# Designing a nanobody against K structural protein

Target, K structural protein: MDLNLKVESFTQDRRDWLGSAHGTDAPVSVTLDVSKFTKATHYPDGYIKSGLPLGKITTGGKYGPYDDTATDGRQTLVGFLFTAQDVDARKVASTSVVGSMLIHCFIREAKLPVAVDAAGKTDVAGRIIFV

Starting nanobody (both chains are numbered sequentially): QVQLVETGGGSVQAGDSLTLSCAASERLSDIDLMGWYRQVPGKEREPVAALDLETDKINYADSVEGRFTISRDNAKNTMYLRMSSLKPEDTAVYYCAATVIPSEYDVESYWGQGTQVTVSS

Predicted starting complex, target first:
Amino acid sequence: MDLNLKVESFTQDRRDWLGSAHGTDAPVSVTLDVSKFTKATHYPDGYIKSGLPLGKITTGGKYGPYDDTATDGRQTLVGFLFTAQDVDARKVASTSVVGSMLIHCFIREAKLPVAVDAAGKTDVAGRIIFV
Amino acid sequence: QVQLVETGGGSVQAGDSLTLSCAASERLSDIDLMGWYRQVPGKEREPVAALDLETDKINYADSVEGRFTISRDNAKNTMYLRMSSLKPEDTAVYYCAATVIPSEYDVESYWGQGTQVTVSS
């Protein structure tokens, strides 16, 4: 008898990018502006993965994906998404999602869902160490 | 479950060296990452040094690079932080941290109780 158990593995978020406990008891509450996220890059499986690098949008104070080429504030890395967030693709244009962000931690760089460049590492120097 | 005990803190003068120890209750081969944080009263804890025990990669905070060296002794289940050229700015409570990753979907982290380092000018 063949039981179909495949569904569980498609939604399971990988957390092995996280290298420390600091900040996990009191992560920063953030509102994500889902309109700044791209499905192919940030939520190809219907959720934004934990460990995604985040920047703060200066107007309105929401957060989006770190983008060194942005001019709306996301060009500065602030932290990393602590928990994966489901995205309803039918509502993306009008949807904000409440999540949590780590701002003090060790990061296992090779395990991140999206790589961080040297400029991003400089932005968090003093509170985050990459290994 | 990992228990961590820091030792080696104390009072020293600027320019001196001091070595901290962090003894783990588990074999270091069963721990994925260890490191050091420090905290000055009234400020957030800040990372000092991290050691990935799987890959042997090491990195330091910019403020201590070149002065501090992290190392380990697997036989004693102990991680060390050798601090040289100490400055008054290094005065803090130093915490050992350990991270165990039982699967790629689960991460467990543990703290020691901290040890005081005081550097006088």
């Amino acid at each position: 008898m063949d039981l179909n158990l495949k569904v569980e593995s498609f939604t399971q978020d990988r957390r092995d990018w996280l290298g420390s406990a600091h900040g996990t008891d009191a992560p920063v509450s953030v509102t994500l502006d889902v309109s700044k996220f791209t499905k192919a890059t940030h939520y190809p499986d219907g959720y934004i993965k934990s460990g995604l690098p985040l920047g703060k949008i200066t107007t309105g104070g929401k957060y989006g994906p770190y983008d060194d080429t942005a001019t709306d504030g996301r060009q500065t890395l602030v932290g990393f998404l602590f928990t994966a967030q489901d995205v309803d693709a039918r509502k993306v244009a009008s949807t904000s999602v409440v999540g949590s962000m780590l701002i003090h931690c060790f990061i296992r760089e090779a395990k991140l869902p999206v790589a961080v460049d040297a400029a991003g590492k400089t932005d968090v120097a003093g509170r985050i160490i990459f290994v | 479950q990992v228990q961590l005990v820091e030792t080696g803190g104390g009072s020293v003068q600027a320019g001196d060296s001091l070595t901290l120890s962090c003894a783990a209750s588990e074999r270091l081969s069963d721990i994925d990452l260890m490191g050091w944080y420090r905290q000055v009263p009234g400020k957030e804890r800040e990372p000092v040094a991290a050691l990935d025990l799987e890959t042997d990669k090491i990195n330091y905070a910019d403020s201590v690079e070149g002065r501090f060296t992290i190392s380990r002794d697997n036989a004693k289940n102990t991680m060390y932080l050798r601090m040289s050229s100490l400055k008054p700015e290094d005065t803090a409570v130093y915490y050992c941290a350990a991270t165990v990753i039982p699967s790629e979907y689960d991460v467990e982290s543990y703290w020691g109780q901290g040890t005081q380092v005081t550097v006088s000018s």

All structures and binding outcomes here are predictions from a modelled interface, not measurements.

## CDR1 and CDR2 against the target's strands

The first variant, L33M/N59K, altered binder L33 in CDR1, which lay against target G19, F106 and R108, and N59 in CDR2, which touched target I129 and hydrogen-bonded to the F130 backbone. From what the model said, the pair likely diminished binding greatly relative to the starting design, our baseline. No reliable pose emerged, and neither mutation could be blamed alone.

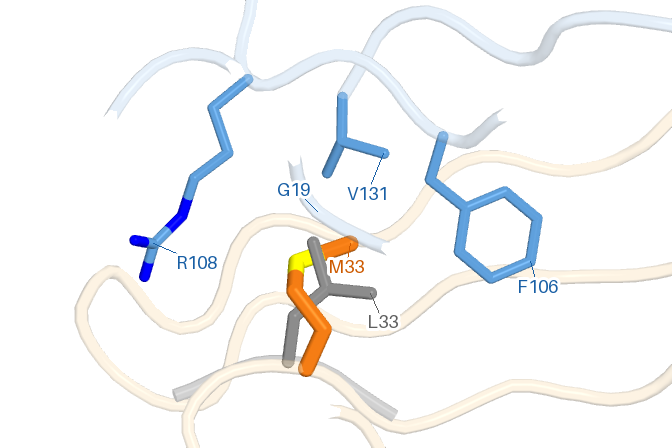
L33M near target G19, F106 and R108, with the old side chain gray, the new one orange and target residues blue. The close-ups each come from a single predicted structure, whose polar contacts are dashed; the description keeps to bonds found in a majority of the models.

## CDR3 and CDR2 around target R15 and V131

In K57W/V107W, the original CDR2 lysine grazed target V131, and the CDR3 valine rested on target R15. Carrying both tryptophans, the binder was probably far weaker than the baseline. The model could not place it confidently; either large ring may have been hard to accommodate.

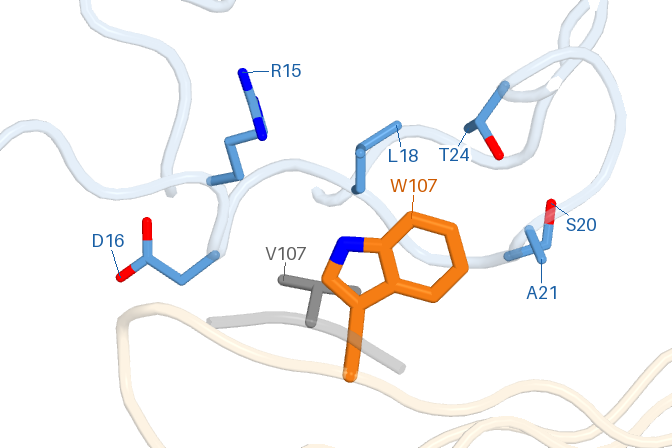
V107W near target R15, D16 and L18.

V107P changed that valine beside target R15 on its own. The predicted call for binding was flat, and the baseline stayed. Proline touched target R15 and L18, while binder D106 gained a salt bridge to R15 and S103 a backbone hydrogen bond to target R14. Binder E104, however, lost its packing on R14 and its backbone bonds to target R15 and D16. Gains and losses apparently cancelled.

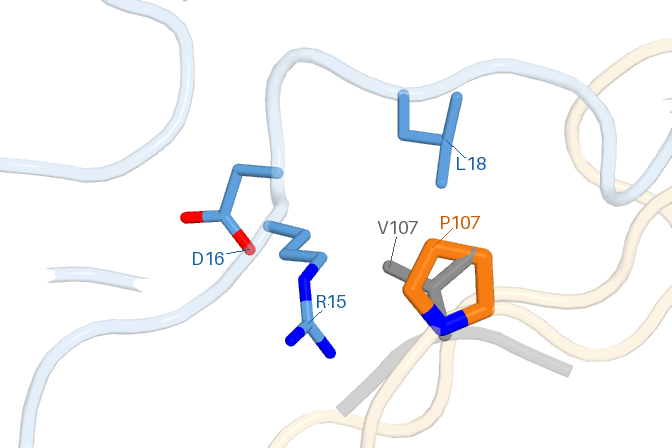
V107P near target R15, D16 and L18.

## The surface around target F106 and R108

G35Y/E54I replaced a CDR1 glycine that scarcely reached target F106 and a CDR2 glutamate salt-bridged to target R108. With these mutations, predicted binding came out much weaker than the baseline's, without a dependable pose. Crowding by tyrosine and loss of the negative charge were both plausible causes.

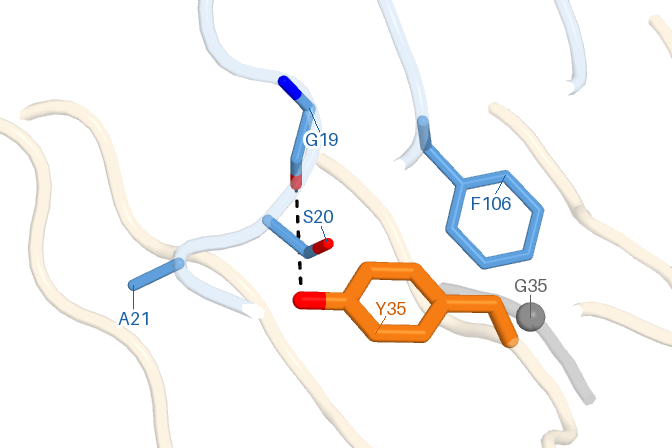
G35Y near target G19, S20 and F106.

L33E/V107T put polar groups where the binder's leucine met target G19, F106 and R108 and its valine met target R15. It seemed from the model that the pair was strongly unfavorable to binding. No convincing complex formed. Glutamate might look suited to a nearby arginine, but burying a charge beside phenylalanine can be costly; the threonine could also have been responsible.

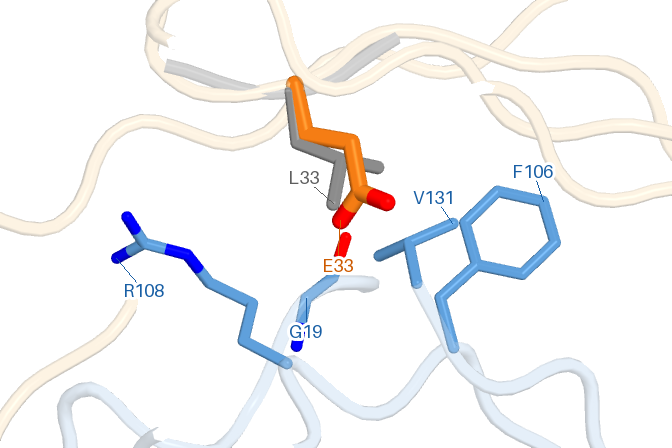
L33E, overlaid on the baseline pose, near target G19, F106 and R108.

A50W/Y105H changed a CDR2 alanine lying on target F106 and a CDR3 tyrosine lying along target Q12, D13 and R14. For this variant, we would expect binding far weaker than the baseline's. Its placement was uncertain. A site fitted by a methyl group may have lacked room for tryptophan, though the histidine's effect was not separated.

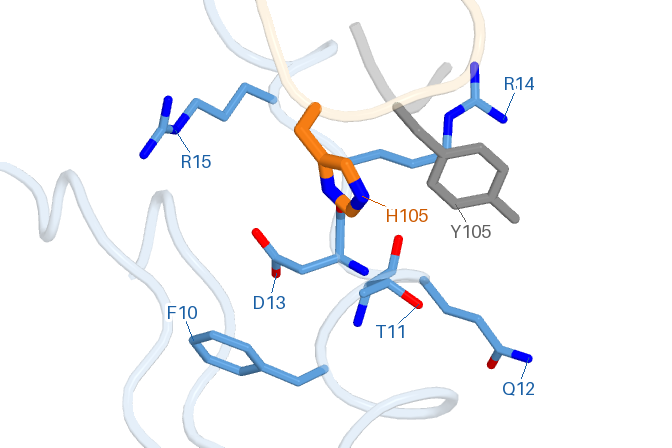
Y105H near target Q12, D13 and R14.

## CDR3 along the target's N-terminal loop

In I101W/Y110V, the binder's original isoleucine contacted target D16 and R108, while its tyrosine only brushed target A21. From what the model said, the pair likely diminished binding, so it was dropped. Tryptophan added contacts with target L18 and G19, including a hydrogen bond to the L18 backbone, and V110 made no lasting contact. Meanwhile, binder D52, E54 and L33 lost their interactions with target R108. The larger ring may have won local contacts at the expense of that arginine's network.

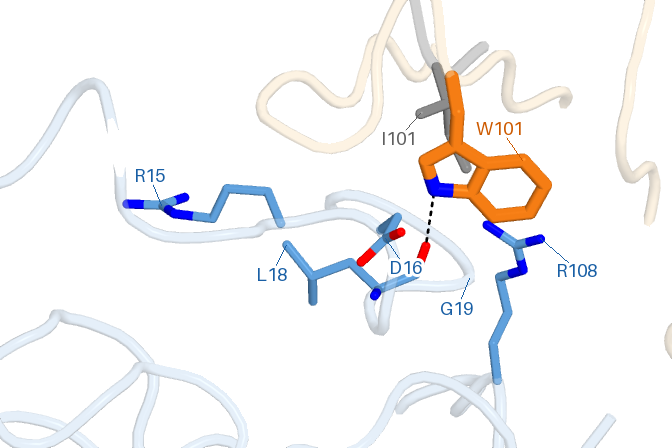
I101W near target D16, L18, G19 and R108.

S109Q lengthened a binder serine that touched target A21 and hydrogen-bonded to the backbones of S20 and A21. Carrying glutamine, the binder was probably weaker than the baseline. Q109 lay against both residues but kept only the bond to A21. A flexible polar chain perhaps offered too little packing to repay the lost bond.

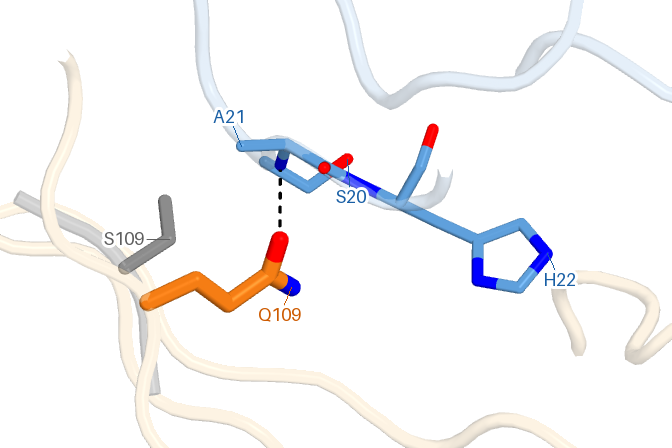
S109Q near target S20, A21 and H22.

S29D/E104P changed a CDR1 serine with no persistent target contact and a CDR3 glutamate that touched target R14 and D16, salt-bridged to R14 and paired its backbone with R15 and D16. The predicted call for binding was up, and this variant became the baseline. D29 remained away from the target. P104 gave up the salt bridge but kept the packing and backbone pairing. Proline may have stiffened the loop in a useful shape, although the aspartate's contribution could not be excluded.

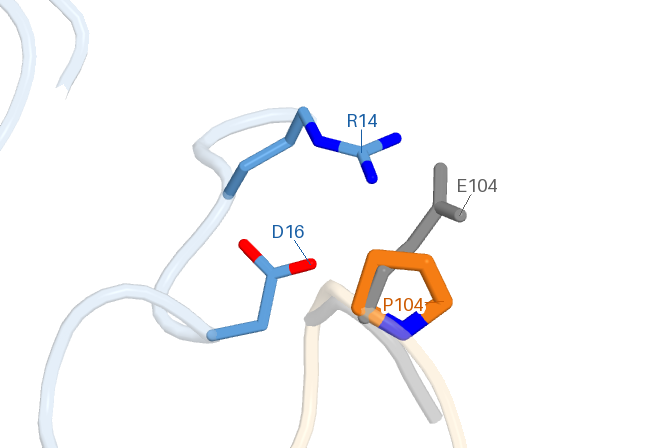
E104P near target R14 and D16.

## The contacts flanking target G19

L33V shortened the binder leucine against target G19, F106 and R108. With valine, predicted binding came out stronger than the baseline's, and the mutation was kept. V33 still touched G19 and R108 but no longer F106. The contacts alone did not explain the gain. A compact nonpolar side chain may simply have fitted better, consistent with the earlier methionine and glutamate variants.

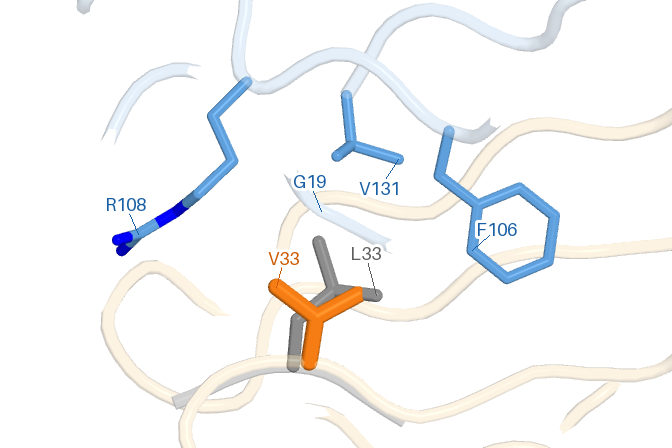
L33V near target G19, F106 and R108.

L51W/S109F enlarged a CDR2 leucine that grazed target V131 and the CDR3 serine, which in this baseline only skimmed target S20 and A21. It seemed from the model that the pair was favorable to binding, and it became the baseline. W51 still hardly reached V131, but F109 spread across target L18, S20, A21 and T24, and binder A50 gained contact with target I129. The ring plausibly covered this patch better than serine or glutamine had, though W51 may have helped indirectly.

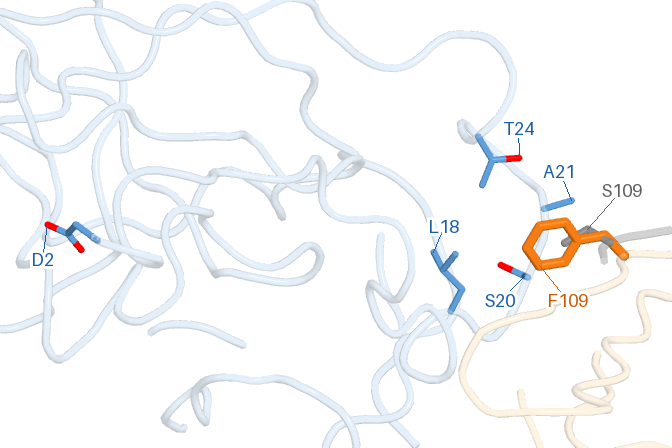
S109F near target L18, S20, A21 and T24.

T99Q/P104R replaced a CDR3 threonine that touched target G19 and bonded to its backbone, along with the proline paired with target R15 and D16. For this variant, we would expect binding on par with the baseline's, so it was not kept. Q99 bonded to the target L18 backbone instead. R104 lost the pairing and barely reached target R14, and binder I101 and Y105 shed contacts. New bonds from binder P102 to target R14, D106 to target R15 and E54 to target K111 may have compensated.

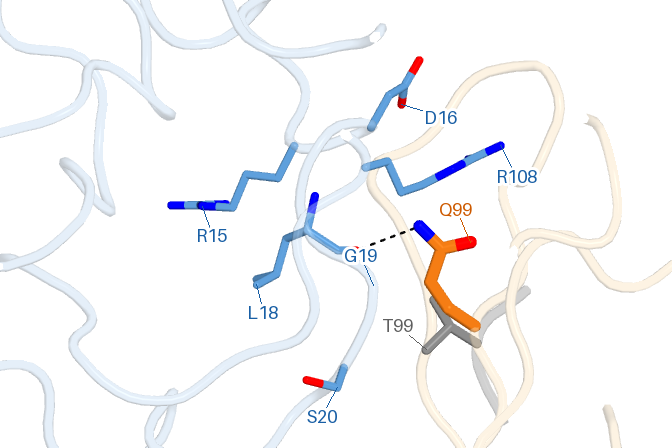
T99Q near target L18, G19 and S20.

## CDR2 and CDR3 at the target's two ends

A50P changed the binder alanine now resting on target F106 and I129. From what the model said, proline likely diminished binding greatly. P50 kept only F106, and contacts were also lost between binder V33 and target R108, Y37 and target S20, and E44 and target H22. Proline lacks a backbone NH and may have distorted the strand supporting this face.

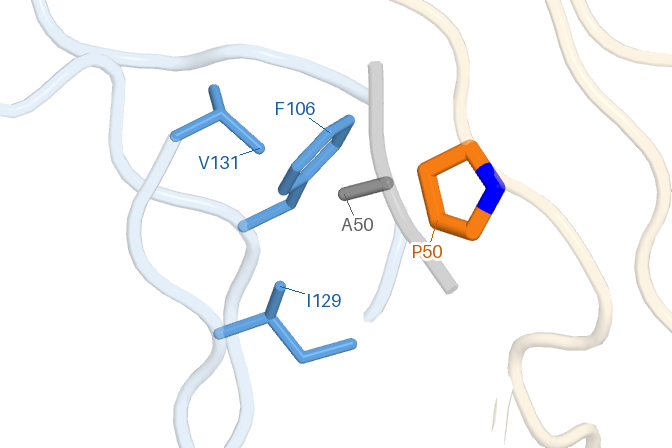
A50P near target F106, I129 and V131.

N59V/Y105K altered the binder asparagine that touched target I129 and bonded to the F130 backbone, and the tyrosine along target Q12, D13 and R14. Carrying both, the binder was probably no different from the baseline, which was retained. V59 lost the hydrogen bond but lay against target I129 and V131, and binder A50 also reached V131. K105 kept only Q12 and added a bond to the target T11 backbone. Each position seemingly traded one kind of contact for another.

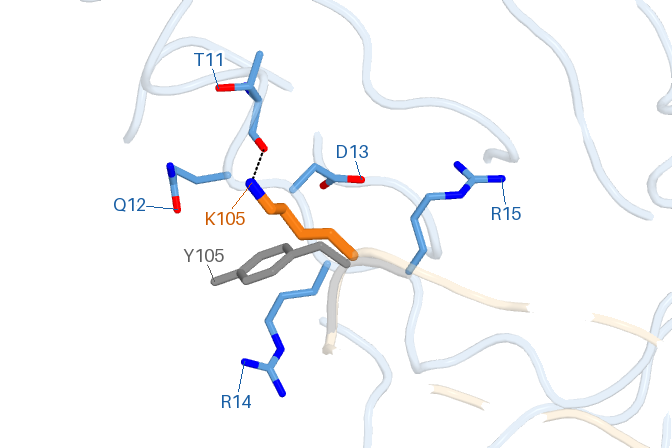
Y105K near target T11, Q12, D13 and R14.

E54Q/N59V combined the same replacement of the binder asparagine beside target I129 and F130 with a change to the glutamate salt-bridged to target R108. The predicted call for binding was sharply down. V59 again touched I129 and V131, whereas Q54 held no steady contact. Because N59V had been tolerated alongside Y105K, neutralizing position 54 was the likelier cause.

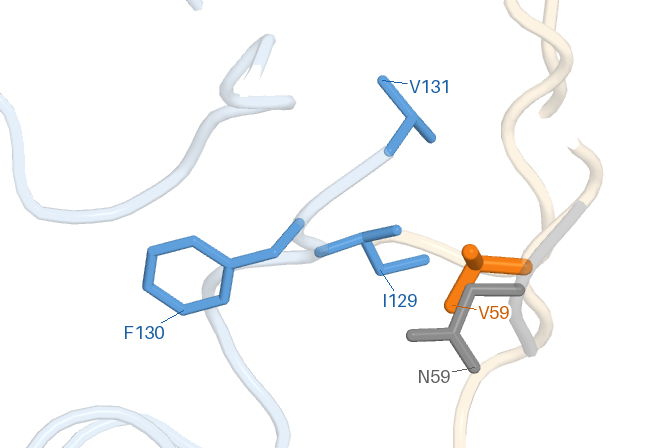
N59V near target I129, F130 and V131.

E54D shortened that binder glutamate facing target R108 while preserving its charge. With aspartate, predicted binding came out about equal to the baseline's, and the mutation was not adopted. D54 only just reached R108. Together with the isoleucine and glutamine variants, this suggested that nearby negative charge mattered more than a direct salt bridge from this position.

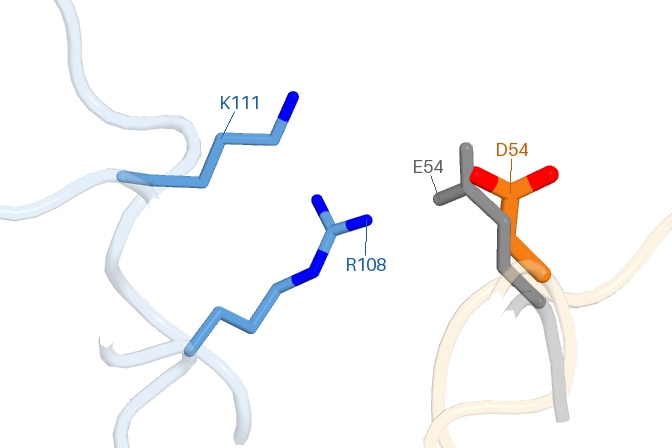
E54D near target R108 and K111.

## The whole interface

The best design carried S29D/L33V/L51W/E104P/S109F. It had a confidently modelled interface and was predicted to bind far better than the start.

Final nanobody: QVQLVETGGGSVQAGDSLTLSCAASERLDDIDVMGWYRQVPGKEREPVAAWDLETDKINYADSVEGRFTISRDNAKNTMYLRMSSLKPEDTAVYYCAATVIPSPYDVEFYWGQGTQVTVSS

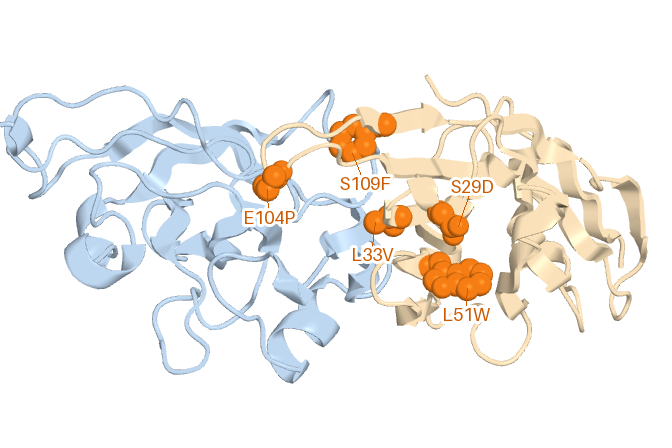
The final complex, with the target pale blue, the binder pale orange and side chains differing from the start as orange spheres.

Around target R108, the predictions favored acidic binder residues at 52 and 54, a compact valine at 33 and isoleucine at 101. Target F106 and I129 were met by binder P47 and a small alanine at 50, with framework Y37, E44, R45 and W111 gathered around target H22. Of these, P47, D52 and the residues around H22 were never varied.

Along the target's N-terminal loop, the predictions favored proline at binder 104 beside R14 to D16 and an aromatic ring at 109 over L18, S20, A21 and T24, although each arrived with a second mutation. Binder positions 59, 99, 105 and 107 tolerated some alternatives.

The clearest things to avoid were proline at binder 50 and glutamine at 109. Paired mutations also cautioned against neutralizing 54, placing longer or charged side chains at 33, and adding bulk at 35, 50 or 101.